# Side-chain replacements in a nanobody against an Emticicia PIN domain-containing protein

The target is a PIN domain-containing protein from Emticicia.

Target sequence: MKTYIVDANVLMSILISGKAVYRNLLKEYVFLSSDFAFIEIDKYQKVILQKAKLDNDSFKHFSYFVFSNVHFLPNYVIDENVKQKAIALVSDVDIKDVAYVALSMQLDITLLTRDQVLHDGLRKKGFRSIQMFDDFLRNA

Starting nanobody, numbered sequentially along the chain: QVQLVESGGGLVQVGGSLRLSCVVSGSTFLPILFGWYRQAPGKRREMVADINVNDRRKYAGSVKGRFTISRDNAKKTSYLQMNNVKPEDTGVYYCRLVSAPYYWGQGTQVTVSS

Predicted complex (target, then binder):
Amino acid sequence: MKTYIVDANVLMSILISGKAVYRNLLKEYVFLSSDFAFIEIDKYQKVILQKAKLDNDSFKHFSYFVFSNVHFLPNYVIDENVKQKAIALVSDVDIKDVAYVALSMQLDITLLTRDQVLHDGLRKKGFRSIQMFDDFLRNA
Amino acid sequence: QVQLVESGGGLVQVGGSLRLSCVVSGSTFLPILFGWYRQAPGKRREMVADINVNDRRKYAGSVKGRFTISRDNAKKTSYLQMNNVKPEDTGVYYCRLVSAPYYWGQGTQVTVSS
Repeated sequence: MKTYIVDANVLMSILISGKAVYRNLLKEYVFLSSDFAFIEIDKYQKVILQKAKLDNDSFKHFSYFVFSNVHFLPNYVIDENVKQKAIALVSDVDIKDVAYVALSMQLDITLLTRDQVLHDGLRKKGFRSIQMFDDFLRNA
Repeated sequence: QVQLVESGGGLVQVGGSLRLSCVVSGSTFLPILFGWYRQAPGKRREMVADINVNDRRKYAGSVKGRFTISRDNAKKTSYLQMNNVKPEDTGVYYCRLVSAPYYWGQGTQVTVSS
């Protein structure tokens, strides 16, 4: 199975939409993320609930499914020199995404994002392990 | 429980070759990356090579062209082939497995002599 890294924004988009296709996608591919994603998702919990397309009970079951099928890795799996490289790379583009970029660098696994500015900025700097989530979905 | 056991270390002459093995025993969920690191006396542990779940390989600049990382999924083993060794390759070599959860091995000594 192919393996990808997803940021919190991709995860929140999946949770809000609640589409059945994501159940198949989460079983067909291996998705990793940073444990930093928990902090981000928790921060926007009320917004996610307000925007969720599923009713409350269905959303709870779907959320459990999503969080049970994404592998969240602790920050300490990333070497310090890799973290410093990621900081240098993203600091003038979008610093809030450093955890996901660092993880992508450490593992050499493609980061899926919805942030066009991050994607384009990093690719201009030669970082090619990043892909727009919408492009991934069209080709999945 | 999961254990990582490195083997194949020892004394090797400058310009010689050595092959390290890292065997995973026990059950693992989702082996994402095998990594080899080394630590020389008085220095911090540094990455030497890694191989991810997609068989993509990375090498430290100091070993590129001389060392080759590989893995055998059936044997749950990673190998580090060290060719044309130099004195600066001396150190304790550690295997790392990034999985859920992640693991380090205990290390194997490599000494390069004239």

Every structure and effect described here is a computed prediction, and none rests on a binding measurement.

## CDR2 and the target's N-terminal strand

Val53Ile is predicted to leave binding essentially unchanged. Both side chains rest against target Thr3, and the extra methyl group finds no new partner. The starting design remains the template, the best design so far, on which the next variant is built.

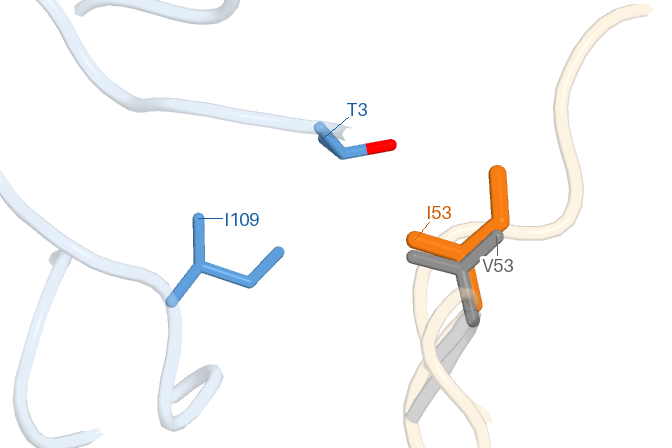
Val53Ile beside target Thr3 and Ile109, with the old side chain in gray, the new one in orange and target residues in blue. Each close-up shows one of several predicted models, with close polar atoms joined by dashes; a bond that most other predictions lack is treated as absent in the text.

Asn54Trp + Lys58Glu is predicted to diminish binding. In the template, Asn54 only grazes target Thr3, while Lys58 hydrogen-bonds to the backbone of target Met105 and Gln106. The variant has no reliable modelled placement. Glutamate cannot donate those bonds and brings negative charge near target Asp108, a plausible cost that cannot be separated from the effect of the tryptophan.

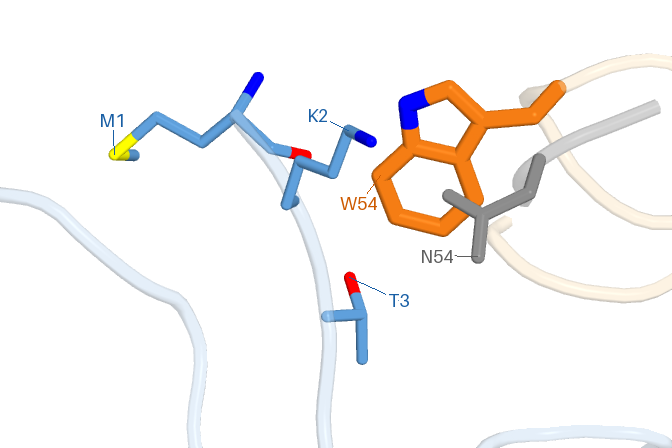
Asn54Trp near target Met1, Lys2 and Thr3, with the variant laid onto the template's pose.

## CDR3 and the surface from His71 to Asp79

Pro101Gly gives a large predicted gain and becomes the template. The proline has no stable contact with the target, and the glycine merely brushes target Tyr76 and Val77. Elsewhere, binder Asn54 gains a hydrogen bond to the target's Thr3 backbone, while hydrogen bonds from binder Tyr37, Lys58 and Arg96 to target Asp79, Gln106 and Val77, respectively, disappear. These contacts hardly account for the gain; glycine may let CDR3 adopt a shape that proline forbids.

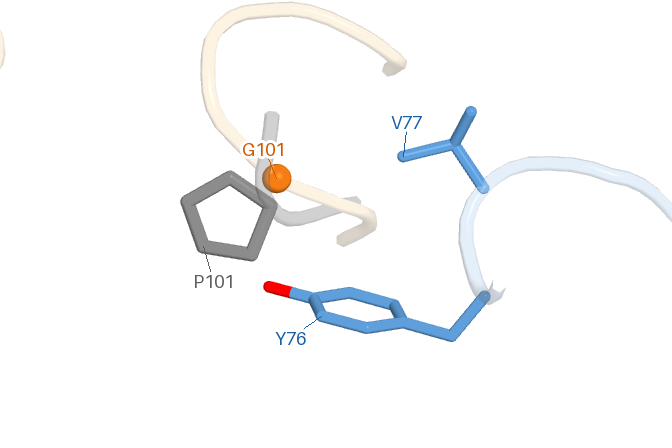
Pro101Gly beside target Tyr76 and Val77, with the old binder laid onto the new pose.

With Ala100Pro + Gly101Leu, predicted affinity falls sharply. Ala100 lightly touches target Leu73 and Pro74, whereas the proline packs against His71 and Leu73. Leu101 only skims target Pro74 and Tyr76. The hydrogen bonds lost with Pro101Gly return, but binder Asn54 loses its bond to target Thr3 and binder Val98 leaves target Leu107. Both replacements restrict the backbone, so a less adaptable loop could be responsible, though neither can be singled out.

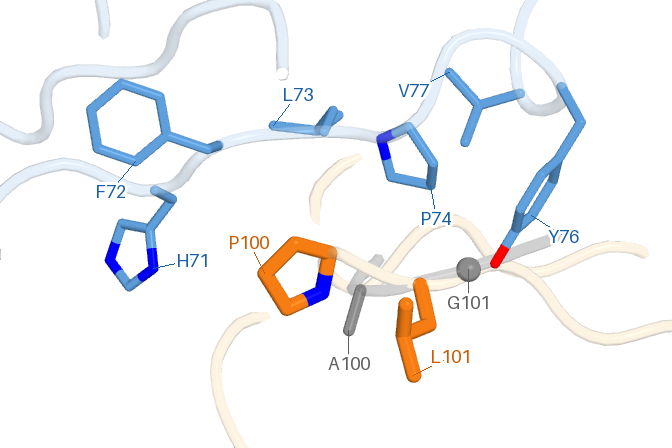
Ala100Pro + Gly101Leu alongside target His71, Phe72, Leu73, Pro74, Tyr76 and Val77.

Arg96Lys is a predicted loss. Lysine keeps the salt bridge to target Asp79, so the contacts alone do not explain the result. Arginine's broad guanidinium group may engage the carboxylate with better geometry than a single amine can. The template keeps Arg96.

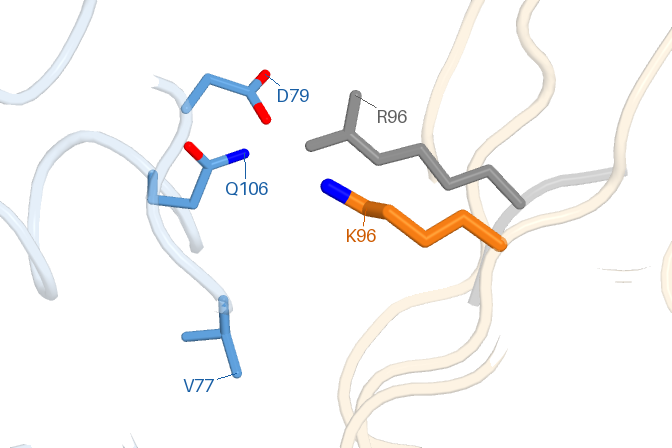
Arg96Lys among target Val77, Asp79 and Gln106.

## The three loops around Leu73 and Leu107

Asn52His, in CDR2, is predicted to be severely damaging. The asparagine hydrogen-bonds to the backbone of target Leu107 and Asp108, and with histidine the nanobody has no dependable docked position. Bonds to a backbone demand precise spacing, which the larger, rigid ring probably cannot reproduce.

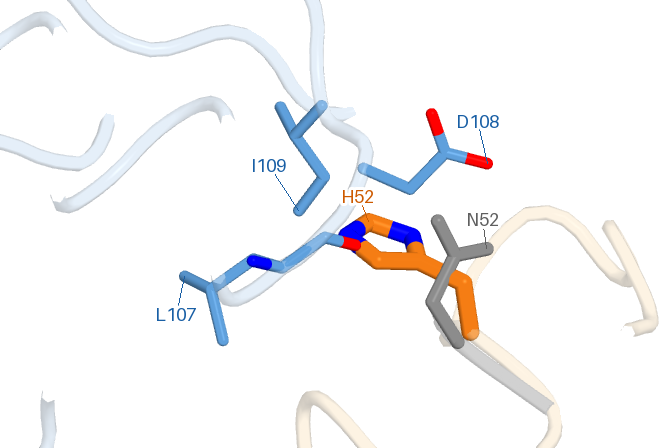
Asn52His near target Leu107, Asp108 and Ile109, with the variant laid onto the template's pose.

A large predicted loss also follows Ser99Leu in CDR3. The serine makes only glancing contact with target Leu73, yet the leucine variant cannot be positioned with confidence. So faint a contact is a poor explanation, and the small, polar serine may instead support the loop's own shape.

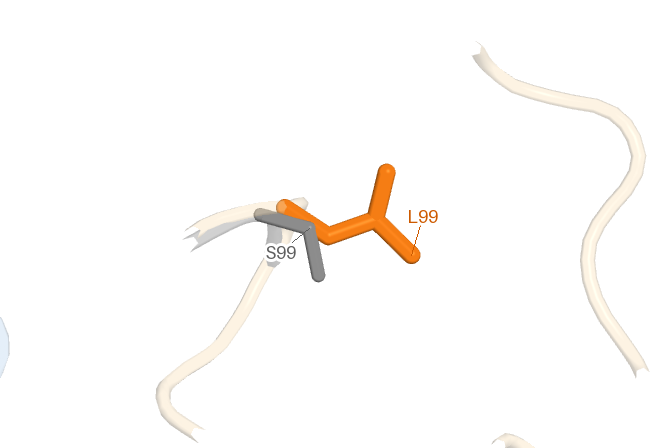
Ser99Leu, with no target residue close enough to be drawn.

Ile32Asn, in CDR1, is predicted to diminish binding greatly. The binder's isoleucine sits against a hydrophobic patch formed by target Leu32, Leu73 and Leu107, and the variant yields no trustworthy complex. An amide here probably pays the cost of shedding water without finding a polar partner among the leucines.

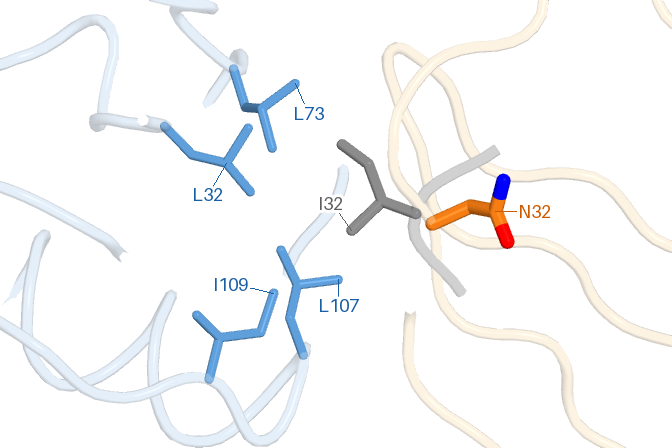
Ile32Asn facing target Leu32, Leu73, Leu107 and Ile109.

Asn54Tyr is predicted to be tolerated, with no clear gain, and is not carried forward. Asn54 packs against target Lys2 and Thr3 and hydrogen-bonds to the Thr3 backbone; tyrosine preserves the interactions with Thr3 only. Binder Tyr37 re-engages target Asp79, and binder Lys58 regains its bond to the target's Gln106 backbone. However, binder Ile32 and Val98 lose their packing with target Leu73 and Val77, respectively. The changes may roughly cancel.

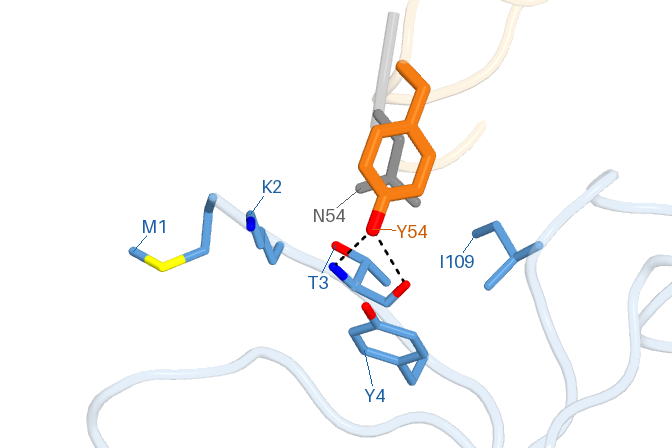
Asn54Tyr beside target Met1, Lys2, Thr3, Tyr4 and Ile109.

Predicted affinity falls steeply with Ser99Tyr. The serine's faint contact with target Leu73 again gives way to an uncertain placement of the whole nanobody. Since an aliphatic and an aromatic replacement fare alike, the position appears to have little tolerance for bulk.

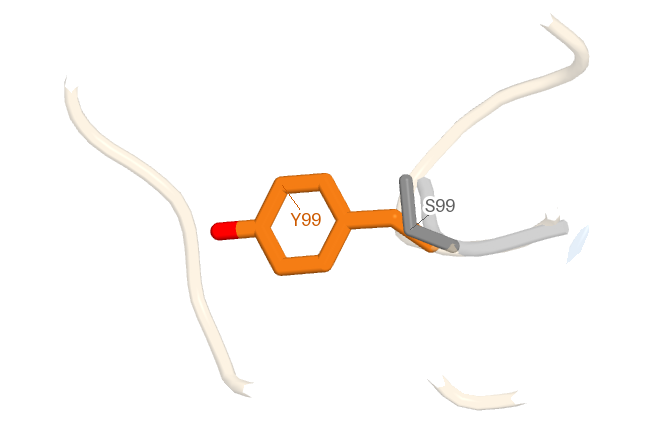
Ser99Tyr, with no target residue near enough to appear.

## CDR3 near Asp79

Arg96Leu is predicted to be highly damaging. Leucine cannot form the arginine's salt bridge to target Asp79, and no convincing binding arrangement emerges. Together with the smaller loss for lysine, this suggests that positive charge matters here and that arginine presents it best.

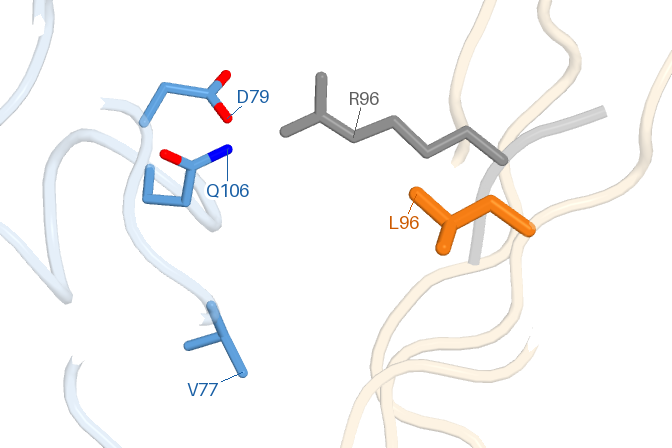
Arg96Leu among target Val77, Asp79 and Gln106.

Tyr102Asp is predicted to boost binding substantially and joins Gly101 in the template. The tyrosine lies against target Tyr76 and Val77 and hydrogen-bonds to Asp79; aspartate keeps the packing without that bond. Framework residue Tyr37 now packs against and hydrogen-bonds to target Asp79, and binder Lys58 bonds to the target's Gln106 backbone, while binder Val98 loses contact with target Leu107. The smaller side chain may let the framework settle closer. The contacts explain this only partly, since Asn54Tyr restores the same Tyr37 and Lys58 interactions without a predicted gain.

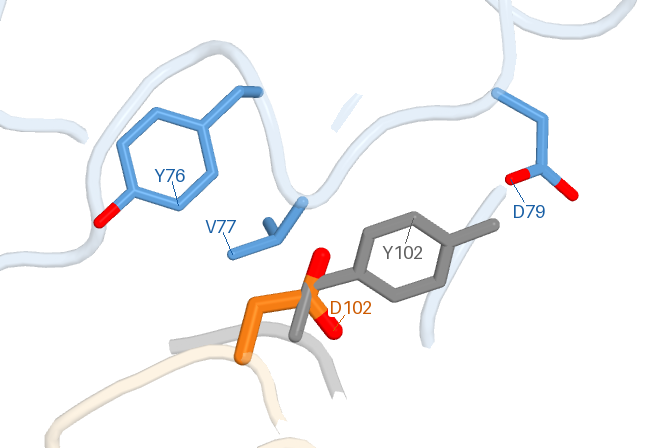
Tyr102Asp next to target Tyr76, Val77 and Asp79.

## CDR2 and CDR1 along the target's strands and adjoining loops

Asn54Ser brings a large predicted loss. The asparagine's hydrogen bond to the target's Thr3 backbone disappears, leaving serine with only a marginal contact to target Met1. Serine is probably too short to maintain the link to this strand that both asparagine and tyrosine make.

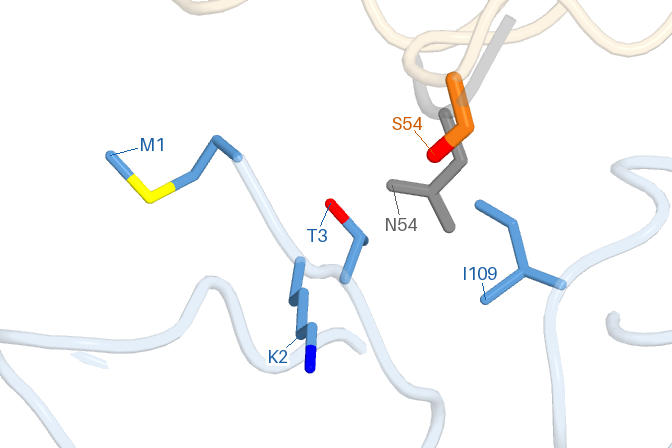
Asn54Ser near target Met1, Lys2, Thr3 and Ile109.

Val53Asn is predicted to be neutral, and the template keeps valine. Packing against target Thr3 is exchanged for a hydrogen bond to the same residue, and binder Asn54 picks up packing there. Threonine offers both a methyl and a hydroxyl group, which may explain why valine, isoleucine and asparagine serve about equally.

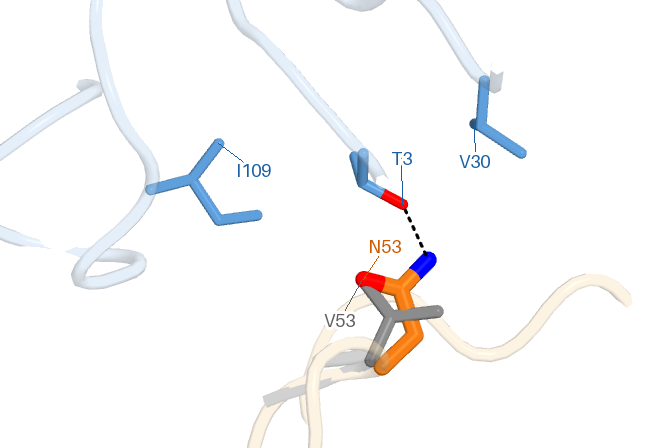
Val53Asn beside target Thr3, Val30 and Ile109.

Asn54His + Lys58Arg is predicted to be advantageous, and the pair enters the template. Histidine retains the hydrogen bond to the target's Thr3 backbone and adds packing against that residue. Where Lys58 bonds only to the backbone of target Gln106, arginine also reaches that of Met105 and lies against Asp108. Its multiple donors suit backbone carbonyls at the end of a helix, but the gain cannot be assigned to either replacement alone.

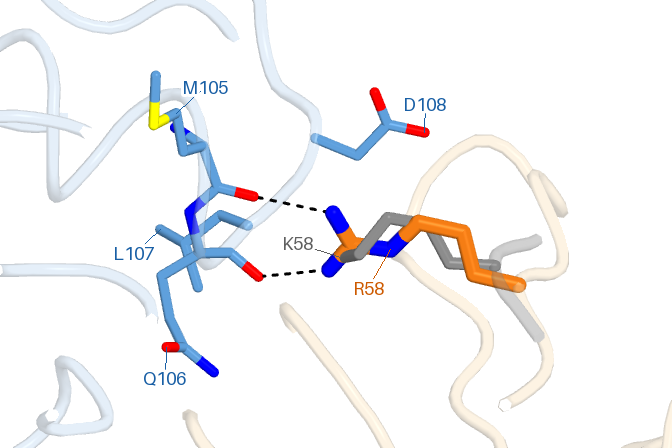
Lys58Arg against target Met105, Gln106, Leu107 and Asp108.

For Phe29Ser, in CDR1, predicted affinity falls markedly, and the template keeps phenylalanine. The aromatic ring packs against target His71, whereas serine makes no lasting contact and the nanobody shifts on the target. The ring may help to hold CDR1, and with it the whole binder, in position.

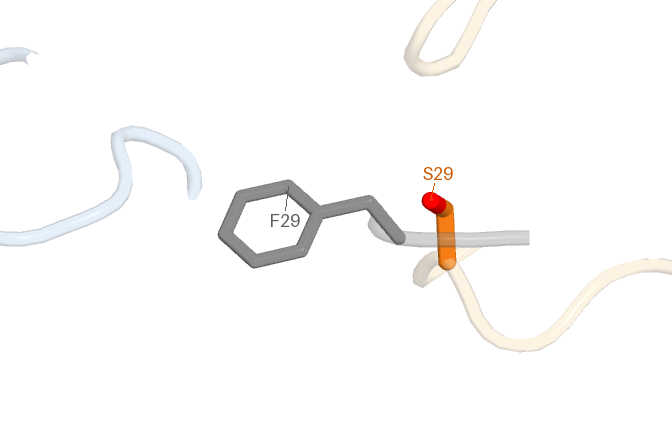
Phe29Ser with the old binder laid onto the new pose and no target residue close enough to be drawn.

## The resulting interface

The best design overall carries Asn54His + Lys58Arg + Pro101Gly + Tyr102Asp. It shows a large predicted gain over the starting nanobody, and its interface is modelled with confidence.

Final sequence: QVQLVESGGGLVQVGGSLRLSCVVSGSTFLPILFGWYRQAPGKRREMVADINVHDRRRYAGSVKGRFTISRDNAKKTSYLQMNNVKPEDTGVYYCRLVSAGDYWGQGTQVTVSS

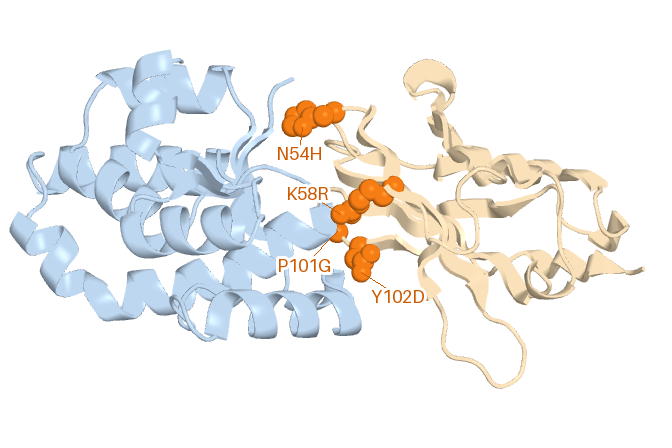
The whole final complex, with the target in pale blue, the binder in pale orange and the side chains that differ from the start as orange spheres.

The predictions favor a hydrophobic center, with binder Ile32 on target Leu32, Leu73 and Leu107, and aromatic Phe29 beside it on target His71. Binder Leu30, Leu33 and Val98 extend this nonpolar surface, although they are not varied here.

Around that center, the predictions favor well-placed polar groups. Binder Arg96 pairs with target Asp79, which framework Tyr37 also engages. The compact Asn52 bonds to the backbone of target Leu107 and Asp108, while binder Arg56, also unvaried, forms a salt bridge with Asp108. Position 54 appears to need a side chain long enough to keep the link to the target's Thr3 backbone, and position 58 a positively charged donor for the backbone of target Met105 and Gln106. Histidine with arginine is the best combination tried, and position 53 accepts either polar or nonpolar residues of modest size. At the CDR3 tip, the favored residues are Ser99, Gly101 and Asp102, possibly more for loop shape and fit than for direct contacts.

The predictions argue against serine at binder position 29 or 54, a polar residue at 32, histidine at 52, bulk at 99 and the loss of arginine at 96. They also disfavor Asn54Trp + Lys58Glu and Ala100Pro + Gly101Leu, each assessed only as a pair.